# Shaping a minibinder against an archaeal transferase

The target is a transferase, or possibly one domain of it, from a Candidatus Bathyarchaeota archaeon. Its site spans strands, loops and a short helical stretch, with hydrophobic side chains flanked by charged ones.

Target sequence: MEKVVIIGAGGFGREILDIFIAENKVSQKWKVLGFVDENPKLHGQILNGYPVLGSFDWFKTINSKEVKVVVAIGDNKVRKKVVEKAKDQGLAFCNIVHPSVIMTPFVSMGEGVIITAGVILTNRIKIGNHVIINLDVTIGHDTVIEDFVNLNPGVHINGNNKIGEGTYIGSGAVTIQDISIGKWSIVGAGAVVIRDVPDSVVAVGVPAEVKKALKKPVEV

Starting minibinder: MIDFDRFTDEQLRAMQEAAIDRIQELYQDPDNPEENERLAQRYLRDVTRIYPVLLRQYEEREARQ

Every structure and binding change here comes from a computational model judging predicted interfaces, with nothing measured. Each candidate is made from, and compared with, the best design so far, which we call the template.

## The helices facing target Ile46 and Trp58

Is changing binder alanine 40 to aspartate expected to increase affinity? No, a large decrease is expected. Ala40, on the second helix, only grazes target Ile46, and with aspartate the binder cannot be placed reliably. A charge beside a hydrophobic side chain may be costly.

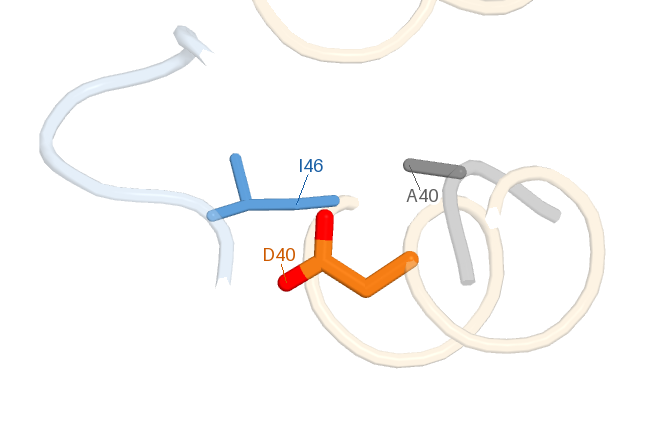
Alanine 40 (old side chain, gray) to aspartate (new, orange), overlaid on the template's pose beside target Ile46 (blue). Each close-up shows one of several predicted models, with close polar atoms joined by dashes; a bond that most other predictions lack is treated as absent in the text.

Will glutamine 16 to valine, tyrosine 27 to tryptophan and glutamine 41 to methionine let the binder engage more strongly? No, far less strongly, the model predicts. In the template, Gln16 hydrogen-bonds to target Trp58, Tyr27 rests against target Ile46 and Gly49, and Gln41 hardly reaches the target. The candidate has no dependable bound structure, and we cannot single out a culprit.

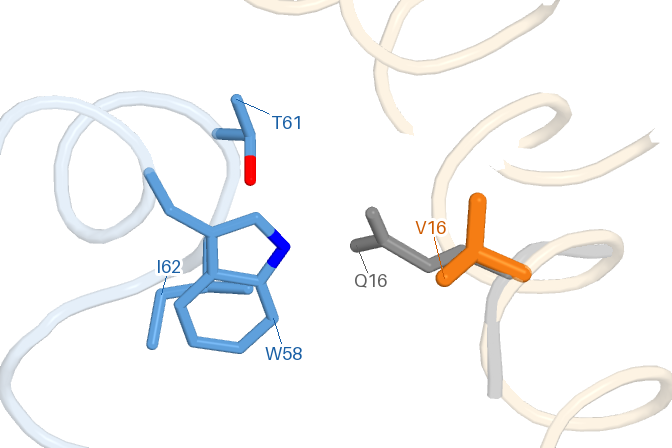
Glutamine 16 to valine, overlaid on the template's pose, with target Trp58, Thr61 and Ile62.

Does threonine 48 to glutamine damage binding? It doesn't; predicted binding improves, and this becomes the template. Thr48, on the second helix, makes no lasting contact, whereas the longer glutamine hydrogen-bonds to the backbone of target His43. That reach may help here, though the bond need not be the whole explanation.

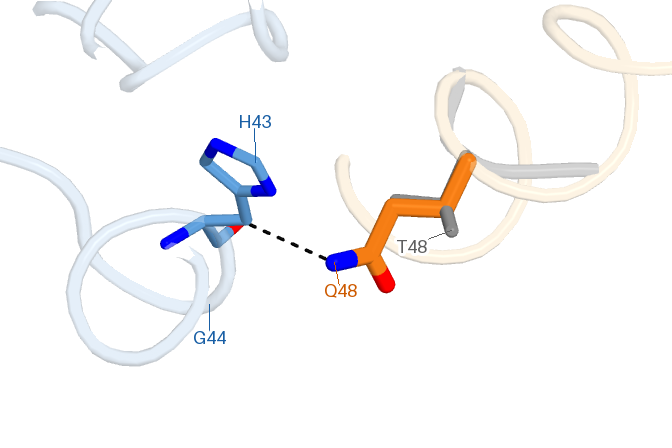
Threonine 48 to glutamine, with target His43 and Gly44.

Should we expect arginine 13 to serine, glutamine 41 to proline and tyrosine 51 to asparagine to leave binding intact? No, expect it to become much worse. Binder Tyr51 lies across target Gly54, Asp57, Trp58 and Thr61 and hydrogen-bonds to Ser55, while asparagine merely skims this patch. Binder Ser13 keeps the bond to target Thr61's backbone but loses Ile62, and proline may distort the second helix. Any of these could contribute.

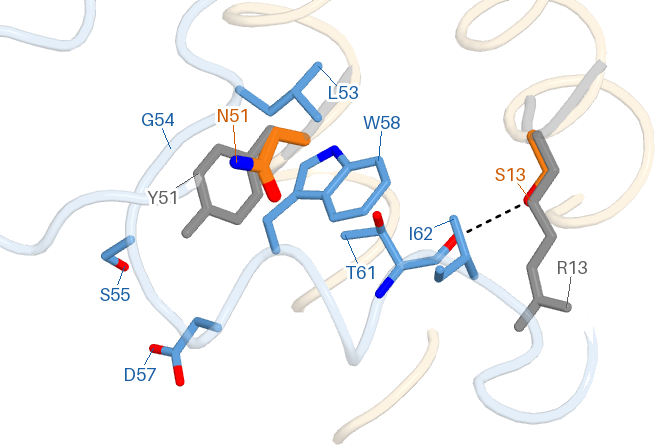
Tyrosine 51 to asparagine and arginine 13 to serine, with target residues including Ser55, Trp58, Thr61 and Ile62.

Is glutamine 41 to lysine expected to increase affinity? No, essentially no change is expected, and the template keeps glutamine. Both side chains only brush target Ile46, which suggests that a flexible polar residue has little to gain or lose here.

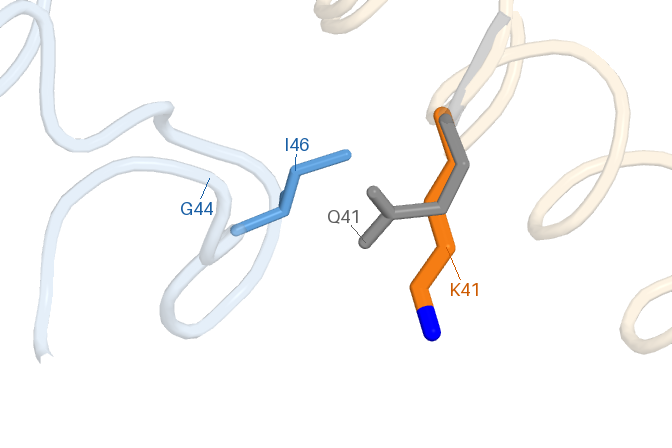
Glutamine 41 to lysine, with target Gly44 and Ile46.

## Around target Thr61 and Gly44

Will leucine 54 to tyrosine let the binder engage more strongly? No, predicted binding is far weaker. Leu54, on the second helix, sits against target Thr61, and tyrosine reaches Lys60 as well. But binder Tyr51 loses target Gly54 and its bond to the Ser55 backbone, while binder Glu17 loses its salt bridge to target Lys31. The bulky ring may shift how the binder sits.

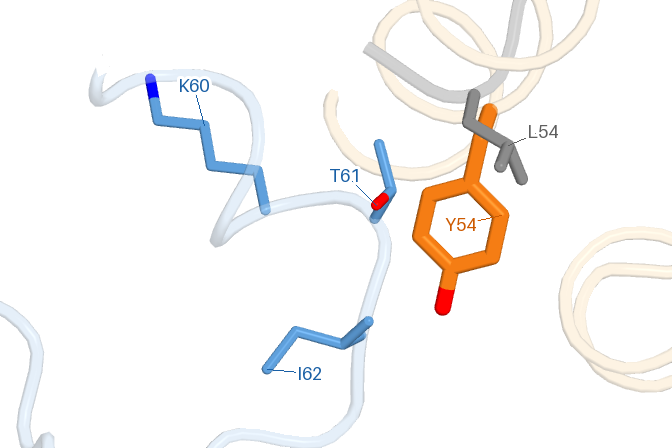
Leucine 54 to tyrosine, with target Lys60, Thr61 and Ile62.

Does leucine 54 to valine damage binding? It does; modelled binding suffers badly. Valine still meets target Thr61, but binder Tyr51 again loses target Gly54, along with backbone bonds to Ser55 and Trp58. Since larger and smaller replacements both fare poorly, leucine's particular shape probably matters.

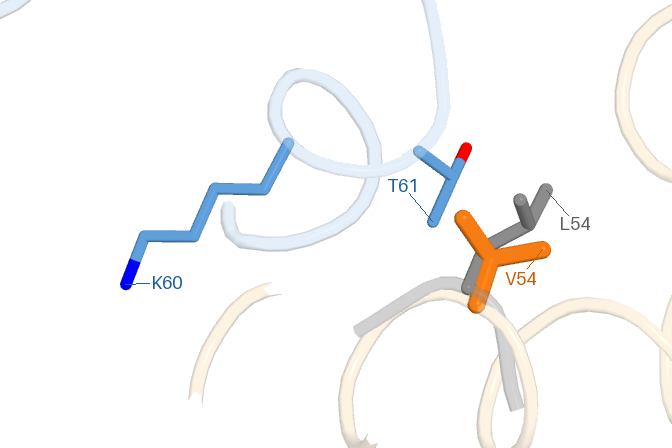
Leucine 54 to valine, with target Lys60 and Thr61.

Should we expect leucine 44 to valine to leave binding intact, or change it? The prediction leaves it intact, and the template keeps leucine. Either side chain nestles against target Gly44 and Ile46, so a smaller hydrophobic group seems sufficient.

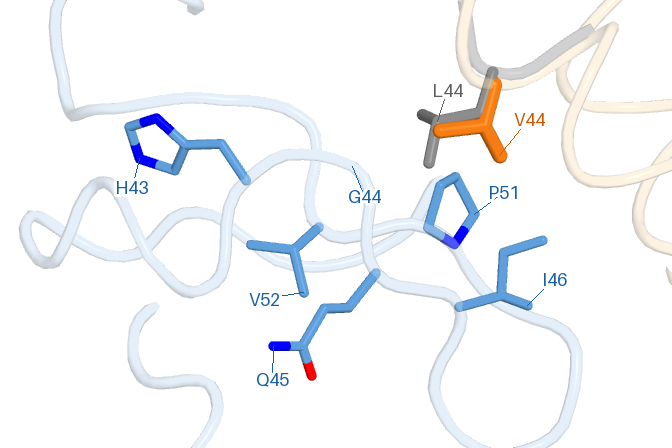
Leucine 44 to valine, with target residues including Gly44, Gln45 and Ile46.

Are arginine 13 to lysine, glutamine 41 to phenylalanine and tyrosine 51 to leucine expected to increase affinity? No, a large decrease is expected. Binder Phe41 settles against target Ile46, but Lys13 lacks arginine's bond to target Thr61. Binder Leu51 keeps target Trp58 and Thr61 while losing Gly54, Asp57 and tyrosine's hydrogen bonds. Removing the ring and hydroxyl is again a plausible cause, though it is not isolated.

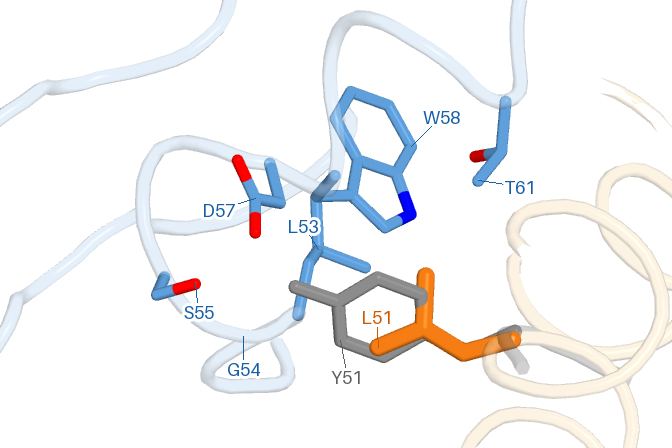
Tyrosine 51 to leucine, with target residues including Gly54, Ser55, Trp58 and Thr61.

Will glutamine 16 to tryptophan let the binder engage more strongly? No, far less strongly in the model. On the first helix, the new ring contacts target Leu33 and Trp58 but gives up the hydrogen bond to Trp58. Binder Ile20, Ile23 and Gln48 also lose target Leu53, Pro51 and His43, respectively, suggesting that the extra bulk unsettles the wider fit.

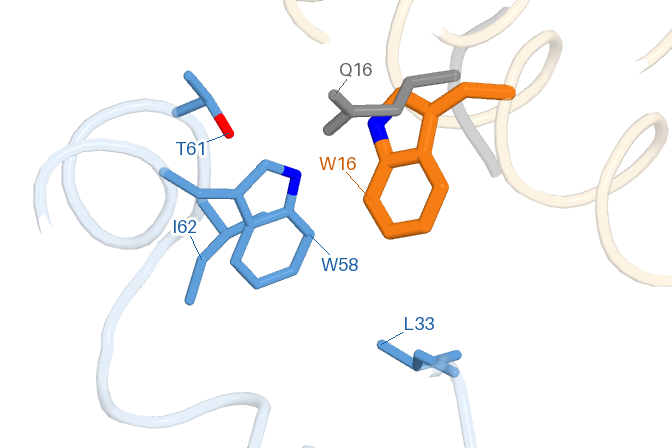
Glutamine 16 to tryptophan, with target Leu33, Trp58, Thr61 and Ile62.

## Along the binder's second helix

Does proline 52 to alanine damage binding? It doesn't; computed binding improves, and Ala52 joins the template. Neither residue holds a contact with the target. Binder Leu55 gains target Thr61 and binder Glu17 fits against target Lys3, yet Tyr51 loses its bonds to the target backbone, so contacts give no clear explanation. Alanine may steady the helix, since it has the backbone hydrogen-bond donor that proline lacks.

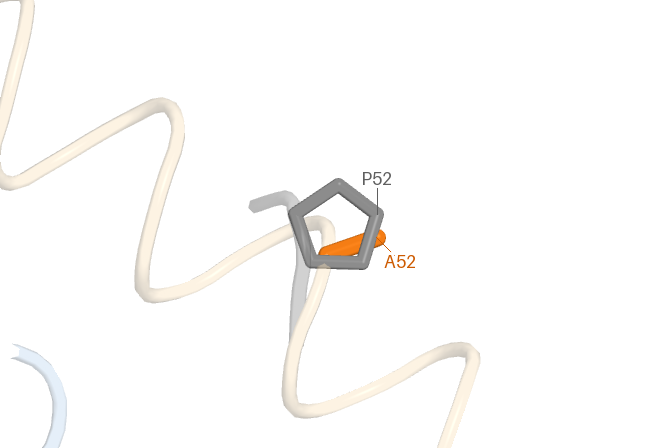
Proline 52 to alanine, with no target residue near enough to draw.

Should we expect leucine 44 to valine, glutamine 57 to histidine and glutamate 59 to arginine to leave binding intact, or change it? Expect a change for the better, and all three enter the template. Binder Val44 keeps target Gly44 and Ile46, and position 57 makes no lasting contact before or after. Arg59 forms a salt bridge with target Asp57, whose charge would repel the old glutamate. That is an attractive explanation, but arginine is not tested alone.

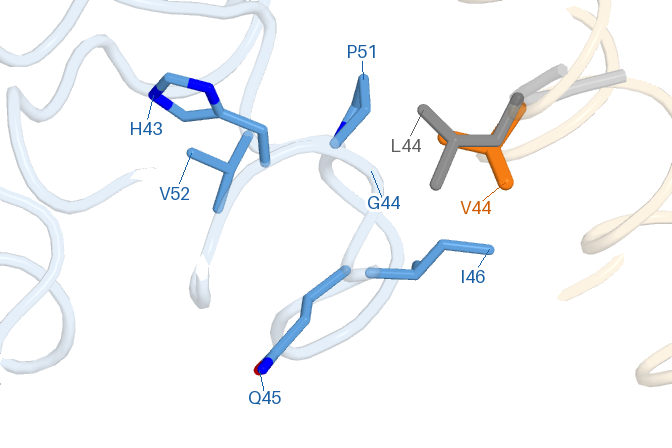
Leucine 44 to valine, with target residues including His43, Gly44 and Ile46.

Are valine 44 to tyrosine, glutamine 48 to aspartate and leucine 54 to threonine expected to increase affinity? No, a decrease is expected. Binder Tyr44 adds contact with target Pro51 and bonds to the backbone of Gly44 and Val52, but binder Asp48 lets go of target His43 and Gly44. Binder Thr54 still touches target Thr61, though it branches like the valine that fared poorly there. The causes cannot be separated, but new hydrogen bonds evidently guarantee no gain.

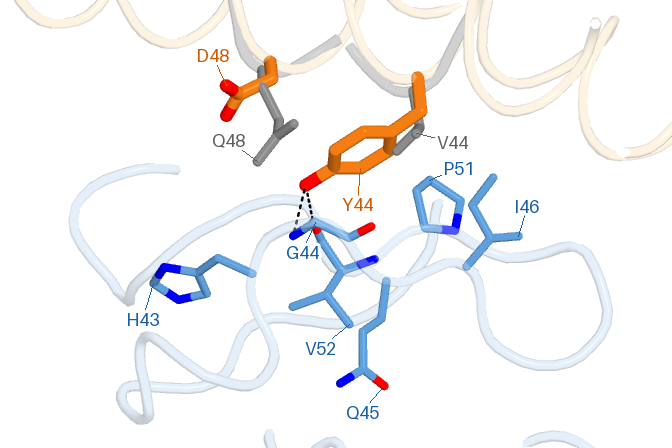
Valine 44 to tyrosine and glutamine 48 to aspartate, with target residues including His43, Gly44, Pro51 and Val52.

Will tyrosine 58 to phenylalanine let the binder engage more strongly? No, about as strongly by prediction, so tyrosine stays. Both rings lean on target Lys60, which suggests the hydroxyl adds little.

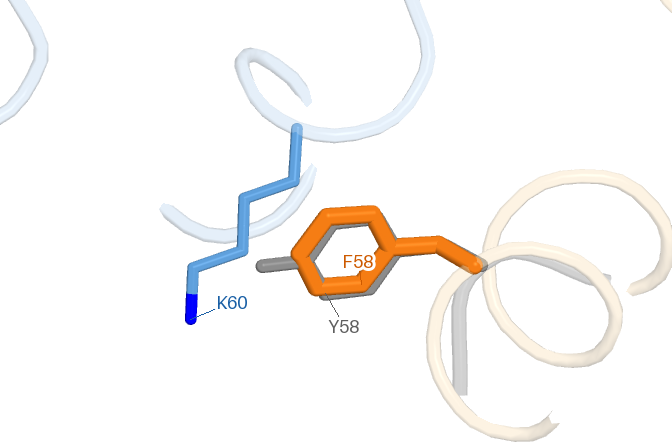
Tyrosine 58 to phenylalanine, with target Lys60.

## The target backbone at His43 and Val32

Does glutamine 48 to serine damage binding? It doesn't; predicted binding is stable, and the template keeps glutamine. Serine loses the bond to target His43 and scarcely reaches Gly44, while binder Arg13 picks up target Ile62. The His43 bond thus appears dispensable in this template, and the contacts do not fully explain glutamine's earlier advantage over threonine.

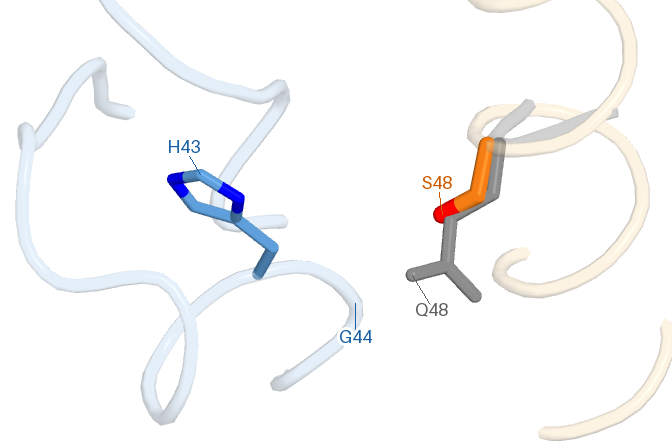
Glutamine 48 to serine, with target His43 and Gly44.

Should we expect glutamine 24 to leucine to leave binding intact, or change it? Expect a change for the worse. On the first helix, both residues lie against target Tyr50, but only glutamine's amide can hydrogen-bond to the backbone of target Val32. Losing that bond is the likely cost.

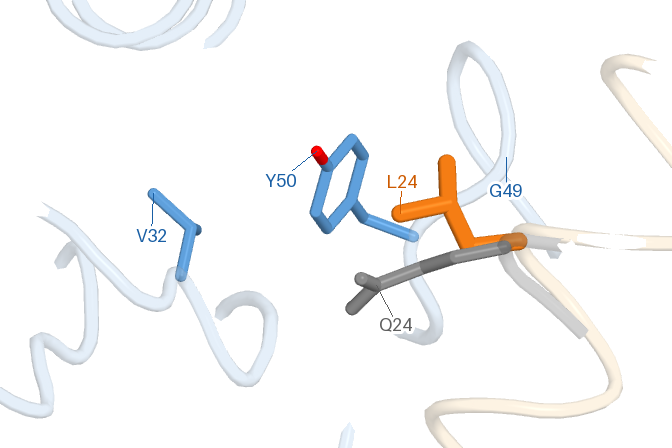
Glutamine 24 to leucine, with target Val32, Gly49 and Tyr50.

## The whole interface

The best design combines leucine 44 to valine, threonine 48 to glutamine, proline 52 to alanine, glutamine 57 to histidine and glutamate 59 to arginine. Its interface is modelled with confidence, and its predicted binding is far better than the starting design's.

Final sequence: MIDFDRFTDEQLRAMQEAAIDRIQELYQDPDNPEENERLAQRYVRDVQRIYAVLLRHYREREARQ

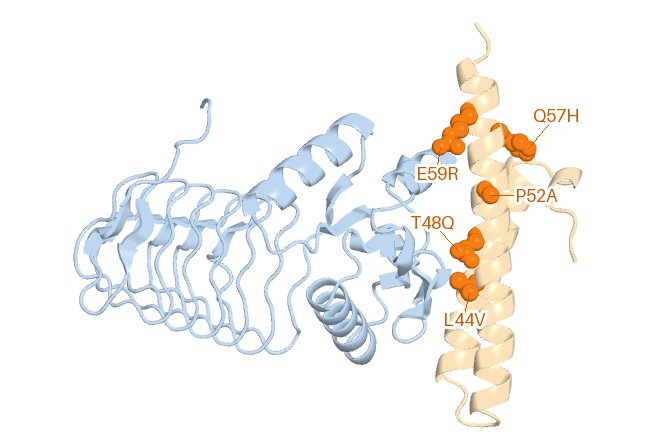
The final complex, with the target pale blue, the binder pale orange and side chains that differ from the start as orange spheres.

What, then, does this target want? On the binder's first helix, the favored design lays hydrophobic Ile20, Ile23 and Tyr27 over target Leu33, Ile46, Pro51 and Leu53, with acidic Glu17 and Asp21 facing the target's Lys3 and Lys31 patch. Binder Arg13 bonds to target Thr61, and the predictions favor hydrogen-bonding glutamines at 16 and 24.

On the second helix, they favor leucine at 54, alanine over proline at 52 and, judging from combined changes, tyrosine at 51 and arginine at 59 opposite target Asp57. They accept leucine or valine at 44, glutamine or serine at 48, and tyrosine or phenylalanine at 58. They disfavor aspartate at 40, tryptophan at 16, leucine at 24, and tyrosine or valine at 54, and they do not reward a local contact gained at the expense of the wider fit.